# A helical minibinder on the surface of FliJ

The surface that the binder covered on the flagellar protein FliJ, from Rhodospirillales, was made of two helical stretches, one at the N-terminus and one much farther along the chain. Together they presented a largely nonpolar face with charged side chains around its rim. The binder was a minibinder of 68 residues that laid two helices against this face.

Target sequence: MAEGLATLVRVNEWAVDNKRRELGVLLRELNELVDKLSYLEHEVVVEQDTATNDPEEAGFLYGVYAEGVIQRRQNFDAAIRDKEAEINVARESLNEAYRTLKKFEVIRDNRDAREQKERDHIDQTELNDVGLETHWRYNSKQ

Starting binder: SEFDAEELAKQVSKNLDVMAQQFRRVISSSGGGSEEAKRKAKRKLPKIRREAREALPELVEEYEEENQ

Here is the predicted structure of the unmutated complex.
């Protein structure tokens, strides 16, 4: 009985830890996508400055470049949205695992508290019985 | 928070499946684990699953009796 409850708590602790690690991986992947998009935005500023300095030739080349940027930005935006959706699912899964763990921890704590109260009650009864018996025996011999 | 024995059993089953998946990864690893770790995982996984499944109905009965 006590072994089975400890096993249930450990299984649920392990599940929480696993889901926390999975969420951490997803968060790192999101940060990488955001960084790549931020680098793309910086690249666009640099290319705009170049086009401004040579408008006649650079204007055409920037137009071709800008079409590529639109596609690259759309790709990053889509990947970010997909990753954010994965993170939301993983976060809810983690919350669910944590709530389940807390339920088993409460059950364990309640059982432990009940067993401690029972031991304390038995110990007090034993001390009272010893004291009463000793006192009775002393008085009876007199 | 409301106690729901059916929901709790469902969550335990999900968590056992997650644990089993990770144990199978350890067992299947050719390059990362010791043979001792593989043997421990093979031995412990069925025991843990059995203990958890046997303990859950008893805990549900105990909890429901206390909270009638």
């Amino acid at each position: 009985m006590a072994e089975g409850l400890a096993t249930l708590v450990r299984v649920n602790e392990w599940a929480v830890d696993n889901k926390r690690r999975e969420l951490g991986v997803l968060l790192r992947e999101l940060n990488e996508l955001v960084d790549k998009l931020s680098y793309l935005e910086h690249e666009v500023v640099v290319e705009q400055d170049t086009a401004t300095n040579d408008p006649e030739e650079a204007g055409f080349l920037y137009g071709v470049y800008a079409e590529g940027v639109i596609q690259r930005r759309q790709n990053f935006d889509a990947a970010i949205r997909d990753k954010e959706a994965e993170i939301n699912v993983a976060r809810e899964s983690l919350n669910e695992a944590y709530r389940t763990l807390k339920k088993f921890e409460v059950i364990r704590d309640n059982r432990d508290a009940r067993e401690q109260k029972e031991r304390d009650h038995i110990d007090q009864t034993e001390l009272n019985d010893v004291g009463l018996e000793t006192h009775w025996r002393y008085n009876s011999k007199q | 928070s409301e106690f729901d024995a059916e929901e709790l059993a469902k969550q335990v089953s999900k968590n056992l499946d997650v644990m089993a998946q990770q144990f199978r990864r350890v067992i299947s690893s050719s390059g990362g684990g010791s043979e001792e770790a593989k043997r421990k995982a093979k031995r412990k996984l069925p025991k843990i699953r059995r203990e958890a499944r046997e303990a859950l109905p008893e805990l549900v009965e105990e909890y429901e009796e206390e909270n009638q």

All structures and binding effects here were computed rather than measured, so even the plausible ones remain predictions.

At the start, the binder's first helix ran from the target's Lys103 and Phe104, past Glu96 and Thr100, to Trp14 and Asn18. Its second helix covered the target's N-terminal residues and made salt bridges to Arg111 and Arg114. At each step, a script changed the best design so far, called the template, and the variant was compared with it.

## Step 1: V18F and A55W

The predicted outcome for V18F with A55W, relative to the template, was a loss. In the binder's first helix, Val18 had rested on the target's Trp14 and Asn18, while Ala55 in the second sat against the target's Gly4 and Leu8. The variant could not be placed reliably. Either aromatic ring might have crowded its site, but the two effects could not be separated, and both changes were dropped.

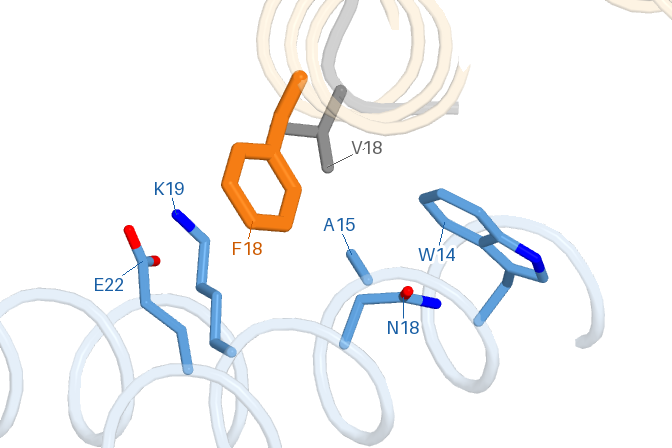
V18F near the target's Trp14, Ala15 and Asn18, with the old side chain gray, the new one orange and target residues blue. Here and below, any dashes link polar atoms that lie close in one sampled model; the discussion ignores those that don't recur across predictions.

## Step 2: M19S

M19S probably left the binder holding the target less tightly, according to the prediction. The binder's Met19 had reached from the first helix to the target's Val11 and Trp14, and with serine no dependable binding mode emerged. A short, polar side chain presumably could not cover that nonpolar patch. Methionine stayed.

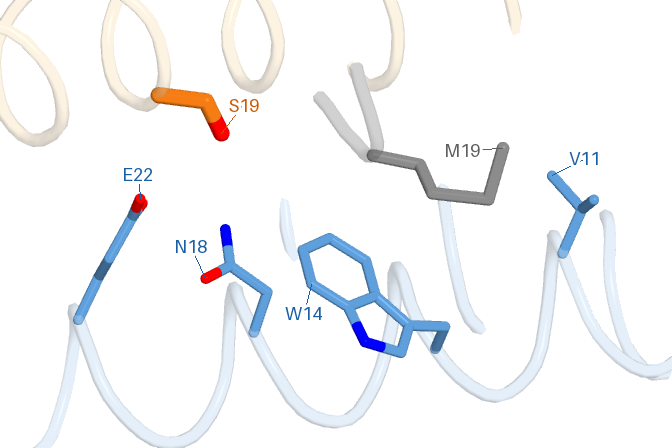
M19S, overlaid on the earlier design's pose, with the target's Val11, Trp14 and Asn18.

## Step 3: R53K and L56M

Applied to the template, R53K and L56M were predicted to favor binding. Both lay in the binder's second helix, where position 53 had no persistent target contact as arginine or lysine. Leu56 had touched the target's Phe104; Met56 kept that contact and also reached the target's Leu8. The binder's Leu59 additionally picked up the target's Phe104 and Ile107.

A flexible methionine bridging both target helices was a plausible explanation, although neither change was tested alone. Both were carried forward.

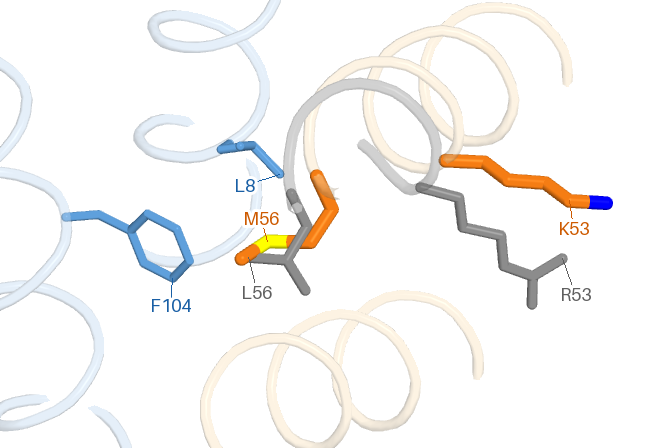
L56M and R53K, shown with the target's Leu8 and Phe104.

## Step 4: M19E

The M19E variant was predicted to be a much weaker binder than the template. Glutamate replaced the methionine lying on the target's Val11 and Trp14, and the position of the binder became uncertain. Like serine, it removed nonpolar surface, and the cost of partly burying a charge may explain the larger loss. The change was discarded.

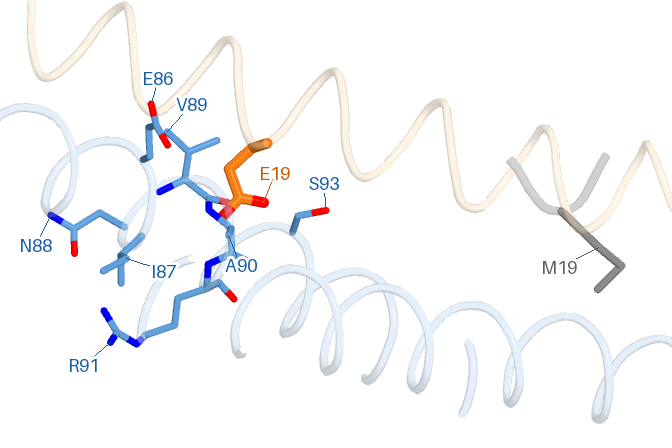
M19E, superimposed on the earlier design's pose, with target residues Glu86 through Arg91 and Ser93.

## Step 5: Q11N and N15S

Predicted affinity for the variant with Q11N and N15S fell sharply. In the template's first helix, Gln11 lay against the target's Thr100, and Asn15 hydrogen-bonded to the target's Asn12 while touching Ala15. The variant had no well-defined placement. Both replacements stayed polar but were shorter, so lost reach at either position could have been responsible. Neither was kept.

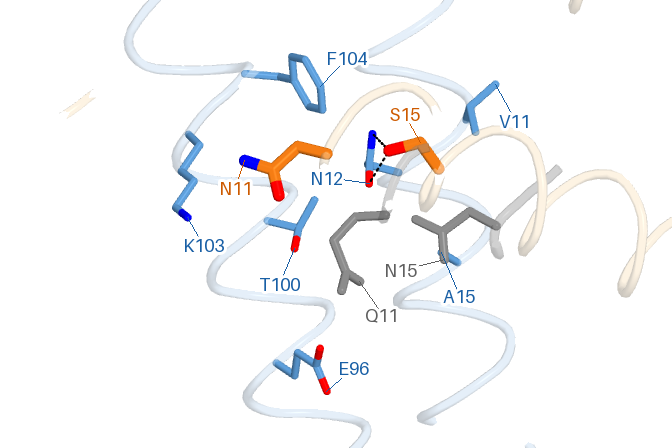
Q11N and N15S among the target's Asn12, Ala15, Glu96 and Thr100.

## Step 6: V18A

For V18A, the computed outcome against the template was a gain. The binder's Val18 touched the target's Trp14, and Ala18 did the same, so the contacts did not explain the result. Alanine favors helices more than β-branched valine does, and may have steadied the first helix while still offering a methyl group to the indole ring. V18A entered the template.

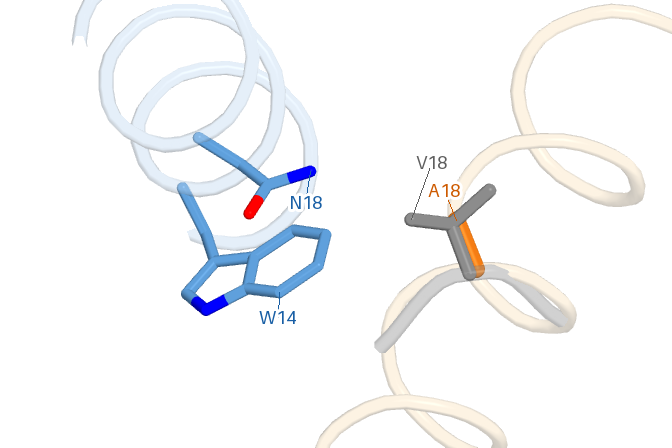
V18A beside the target's Trp14 and Asn18.

## Step 7: A55I

In the model, A55I left the binder gripping the target far less tightly. The binder's Ala55 had fitted against the target's Gly4 and Leu8, whereas the isoleucine variant gave no trustworthy complex. Glycine lets a neighboring helix approach closely, and a branched side chain probably obstructed that approach, as tryptophan may have done in step 1. Alanine was retained.

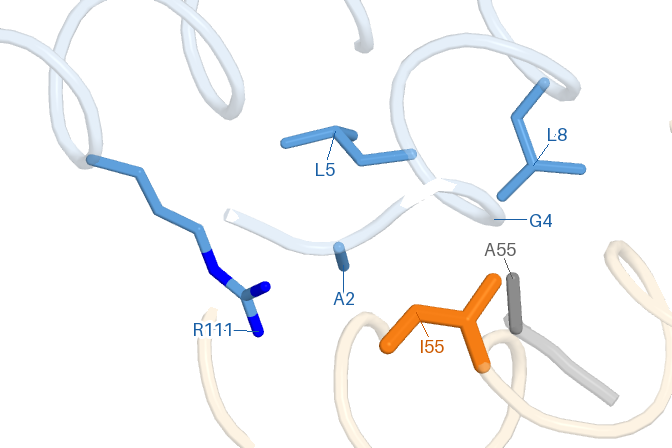
A55I with the target's Gly4, Leu5 and Leu8.

## Step 8: A5M

Introduced into the template, A5M favored binding in the prediction. Ala5, near the start of the binder's first helix, had made no lasting contact, while Met5 reached the target's Ile107. The binder's nearby loop residue Phe3 also gained contacts with the target's Lys103 and Val106. The longer side chain seemed to extend the hydrophobic interface and may have helped settle the binder's N-terminus. The change was carried forward.

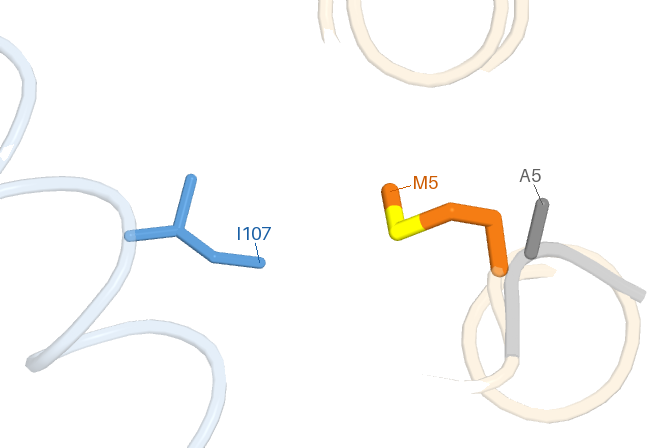
A5M and the target's Ile107.

## Step 9: A55G

The A55G variant was expected to bind far more weakly than the template. It removed the binder's methyl group facing the target's Gly4 and Leu8, and no convincing arrangement was found. Glycine may have left a gap, loosened the second helix, or both. With isoleucine also unfavorable, the site appeared to suit a side chain of just alanine's size, and Ala55 remained.

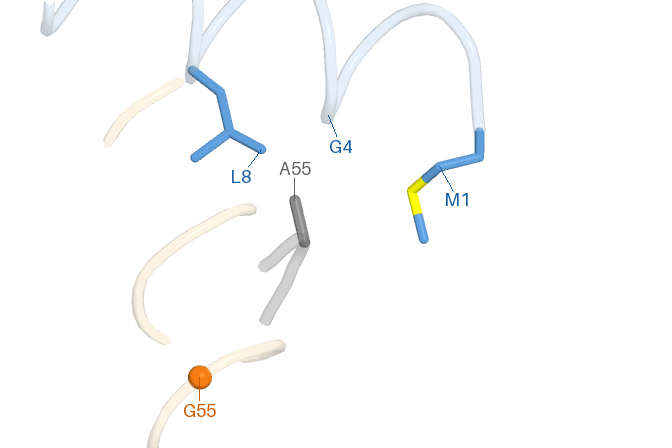
A55G, laid over the earlier design's pose, with the target's Met1, Gly4 and Leu8.

## Step 10: L16M

Predicted affinity for the L16M variant dropped steeply. Leu16 of the binder's first helix had leaned on the target's Val11, but the methionine variant could not be positioned with confidence. Both residues are hydrophobic, so leucine's branched shape may have mattered, at the interface or within the binder's own fold. The template was unchanged.

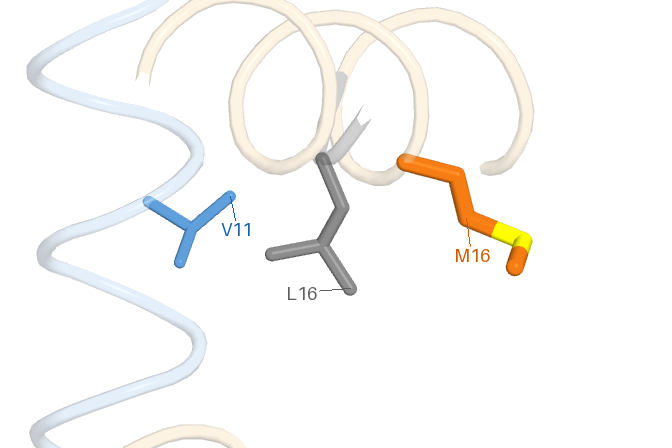
L16M, placed on the earlier design's pose, next to the target's Val11.

## Step 11: I48V

Measured against the template's prediction, the computed result for I48V was a large loss. Ile48, in the binder's second helix, only grazed the target's Thr7 and Val11, yet removing one carbon left the binding mode unresolved. Such light contacts hardly accounted for this; the isoleucine may have helped hold the binder's helices together. Valine was not adopted.

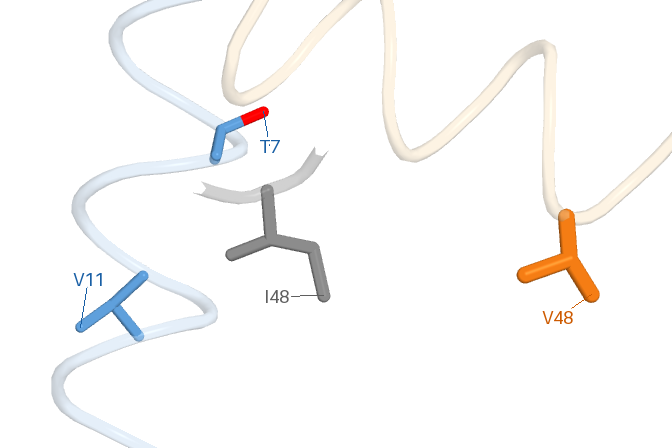
I48V, overlaid on the earlier design's pose, with the target's Thr7 and Val11.

## Step 12: I48Y

I48Y likely left the binder much less tightly bound, as modelled. A large ring with a hydroxyl replaced the isoleucine that brushed the target's Thr7 and Val11, and again no reliable complex resulted. Since both smaller and larger side chains fared poorly, I suspected a closely fitted space, though the target contacts could not establish that. The binder kept Ile48.

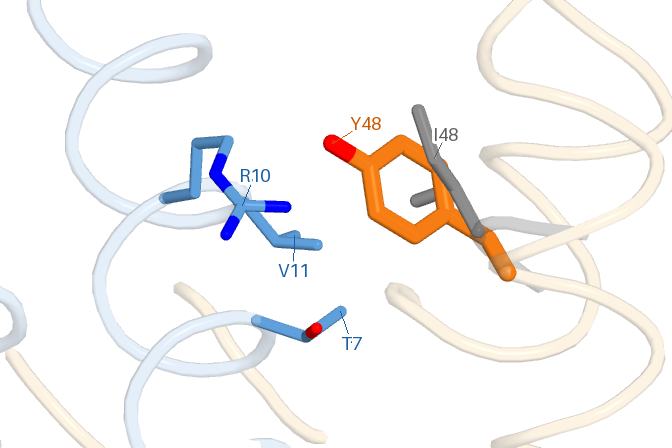
I48Y, superimposed on the earlier design's pose, near the target's Thr7, Arg10 and Val11.

## Step 13: Q11R and Q22I

Together, Q11R and Q22I were predicted to disfavor binding strongly. In this template, the binder's Gln11 hydrogen-bonded to the target's Glu96 and touched Thr100, while Gln22, farther along the first helix, lay on the target's Trp14. Arginine might in principle have paired with the glutamate, and isoleucine with the indole, but the variant had no clear docking position. The loss could not be assigned to either change, and both were set aside.

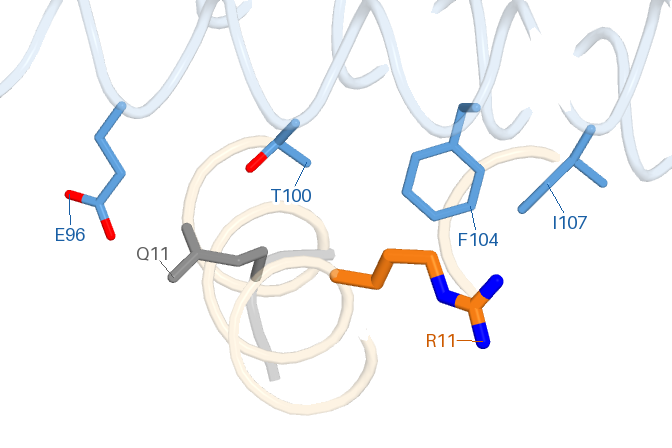
Q11R with the target's Glu96, Thr100 and Phe104.

## Step 14: Q11L and K14R

The variant carrying Q11L and K14R was, by prediction, a far weaker binder than the template. Leucine could not reproduce the hydrogen bond from the binder's Gln11 to the target's Glu96. The binder's Lys14, initially salt-bridged to that glutamate, by now only skimmed it, and arginine kept the charge. The variant's placement was unreliable, and neither change was retained. Every replacement of Gln11 had accompanied a large loss, hinting that its length and amide mattered, but none was tested alone.

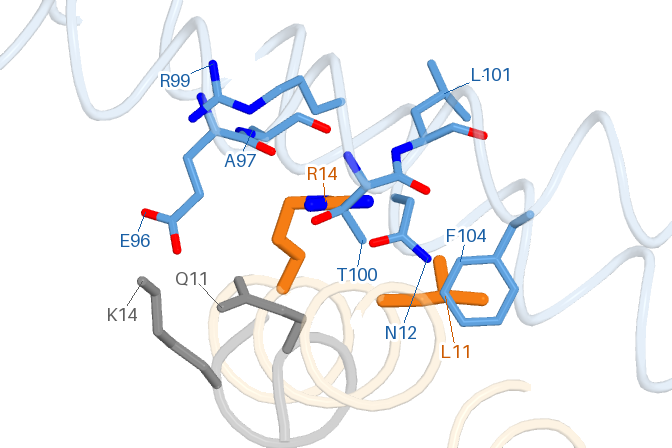
Q11L and K14R near the target's Glu96, Arg99 and Thr100.

## Step 15: E58I

Predicted affinity for the E58I variant stayed about the same. Glu58 of the binder's second helix touched the target's Met1, and so did Ile58. This contact with the target's terminal loop residue was probably peripheral enough to accept either charged or nonpolar chemistry. The template kept glutamate.

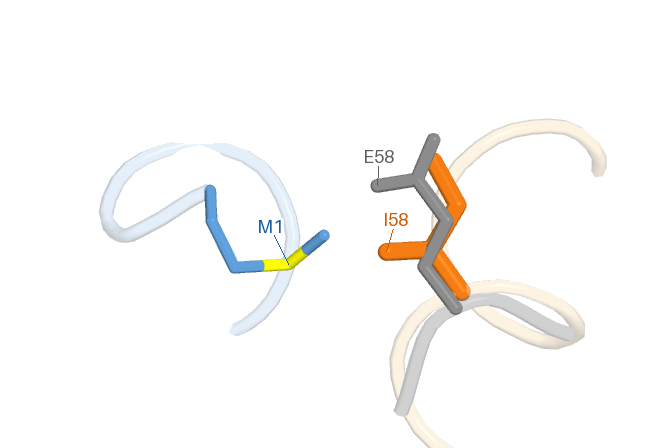
E58I beside the target's Met1.

## Step 16: L8I

With the template as reference, the predicted outcome for L8I was a large loss. The binder's Leu8, in the first helix, had nestled against the target's Lys103 and Phe104, and its isomer yielded no credible placement. Moving the branch closer to the backbone may have spoiled the fit or strained the helix. Leucine stayed.

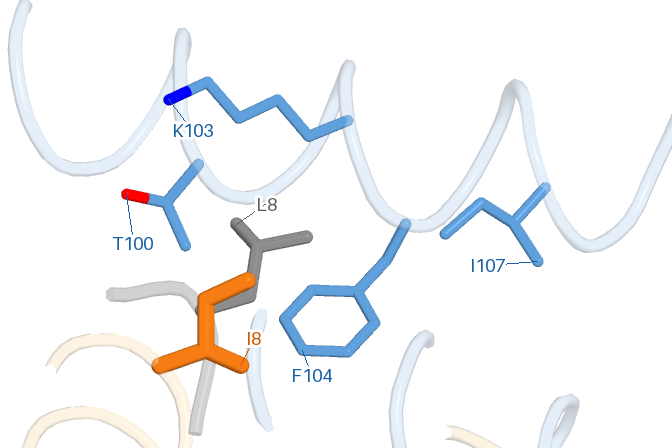
L8I among the target's Thr100, Lys103, Phe104 and Ile107.

## The final design and what FliJ asks of a binder

The best design was the template from step 8, carrying A5M, V18A, R53K and L56M. It was predicted to bind far better than the starting design, with a confidently modelled interface.

Final binder: SEFDMEELAKQVSKNLDAMAQQFRRVISSSGGGSEEAKRKAKRKLPKIRREAKEAMPELVEEYEEENQ

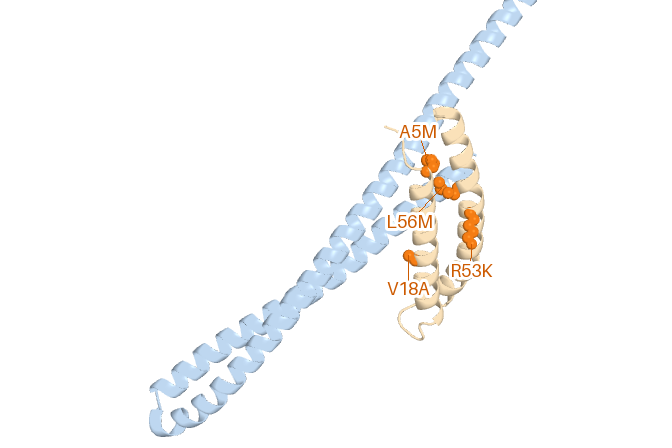
The whole final complex, with the target pale blue, the binder pale orange and side chains that differ from the start as orange spheres.

The predictions favored nonpolar cover over the target's Leu8, Phe104 and Ile107, supplied by the binder's Leu8, Val12, Met56 and Leu59 and extended by Phe3 and Met5. Around the target's Val11 and Trp14, they favored leucine at binder position 16, a small alanine at 18 and a long nonpolar methionine at 19. They also favored alanine at binder position 55, opposite the target's Gly4, and isoleucine at 48, despite its slight contact.

Polar contacts bordered this core. The binder's Gln11, Asn15 and Glu51 hydrogen-bonded to the target's Glu96, Asn12 and Thr7, respectively, and its Glu62 and Glu66 met the target's Arg111 and Arg114 patch, although none of these was probed on its own. Binder position 58 accepted either glutamate or isoleucine.

The predictions argued against serine or glutamate at binder position 19, against enlarging or removing the side chain at 55, and against assuming that similar hydrophobic residues were interchangeable at 8, 16 and 48.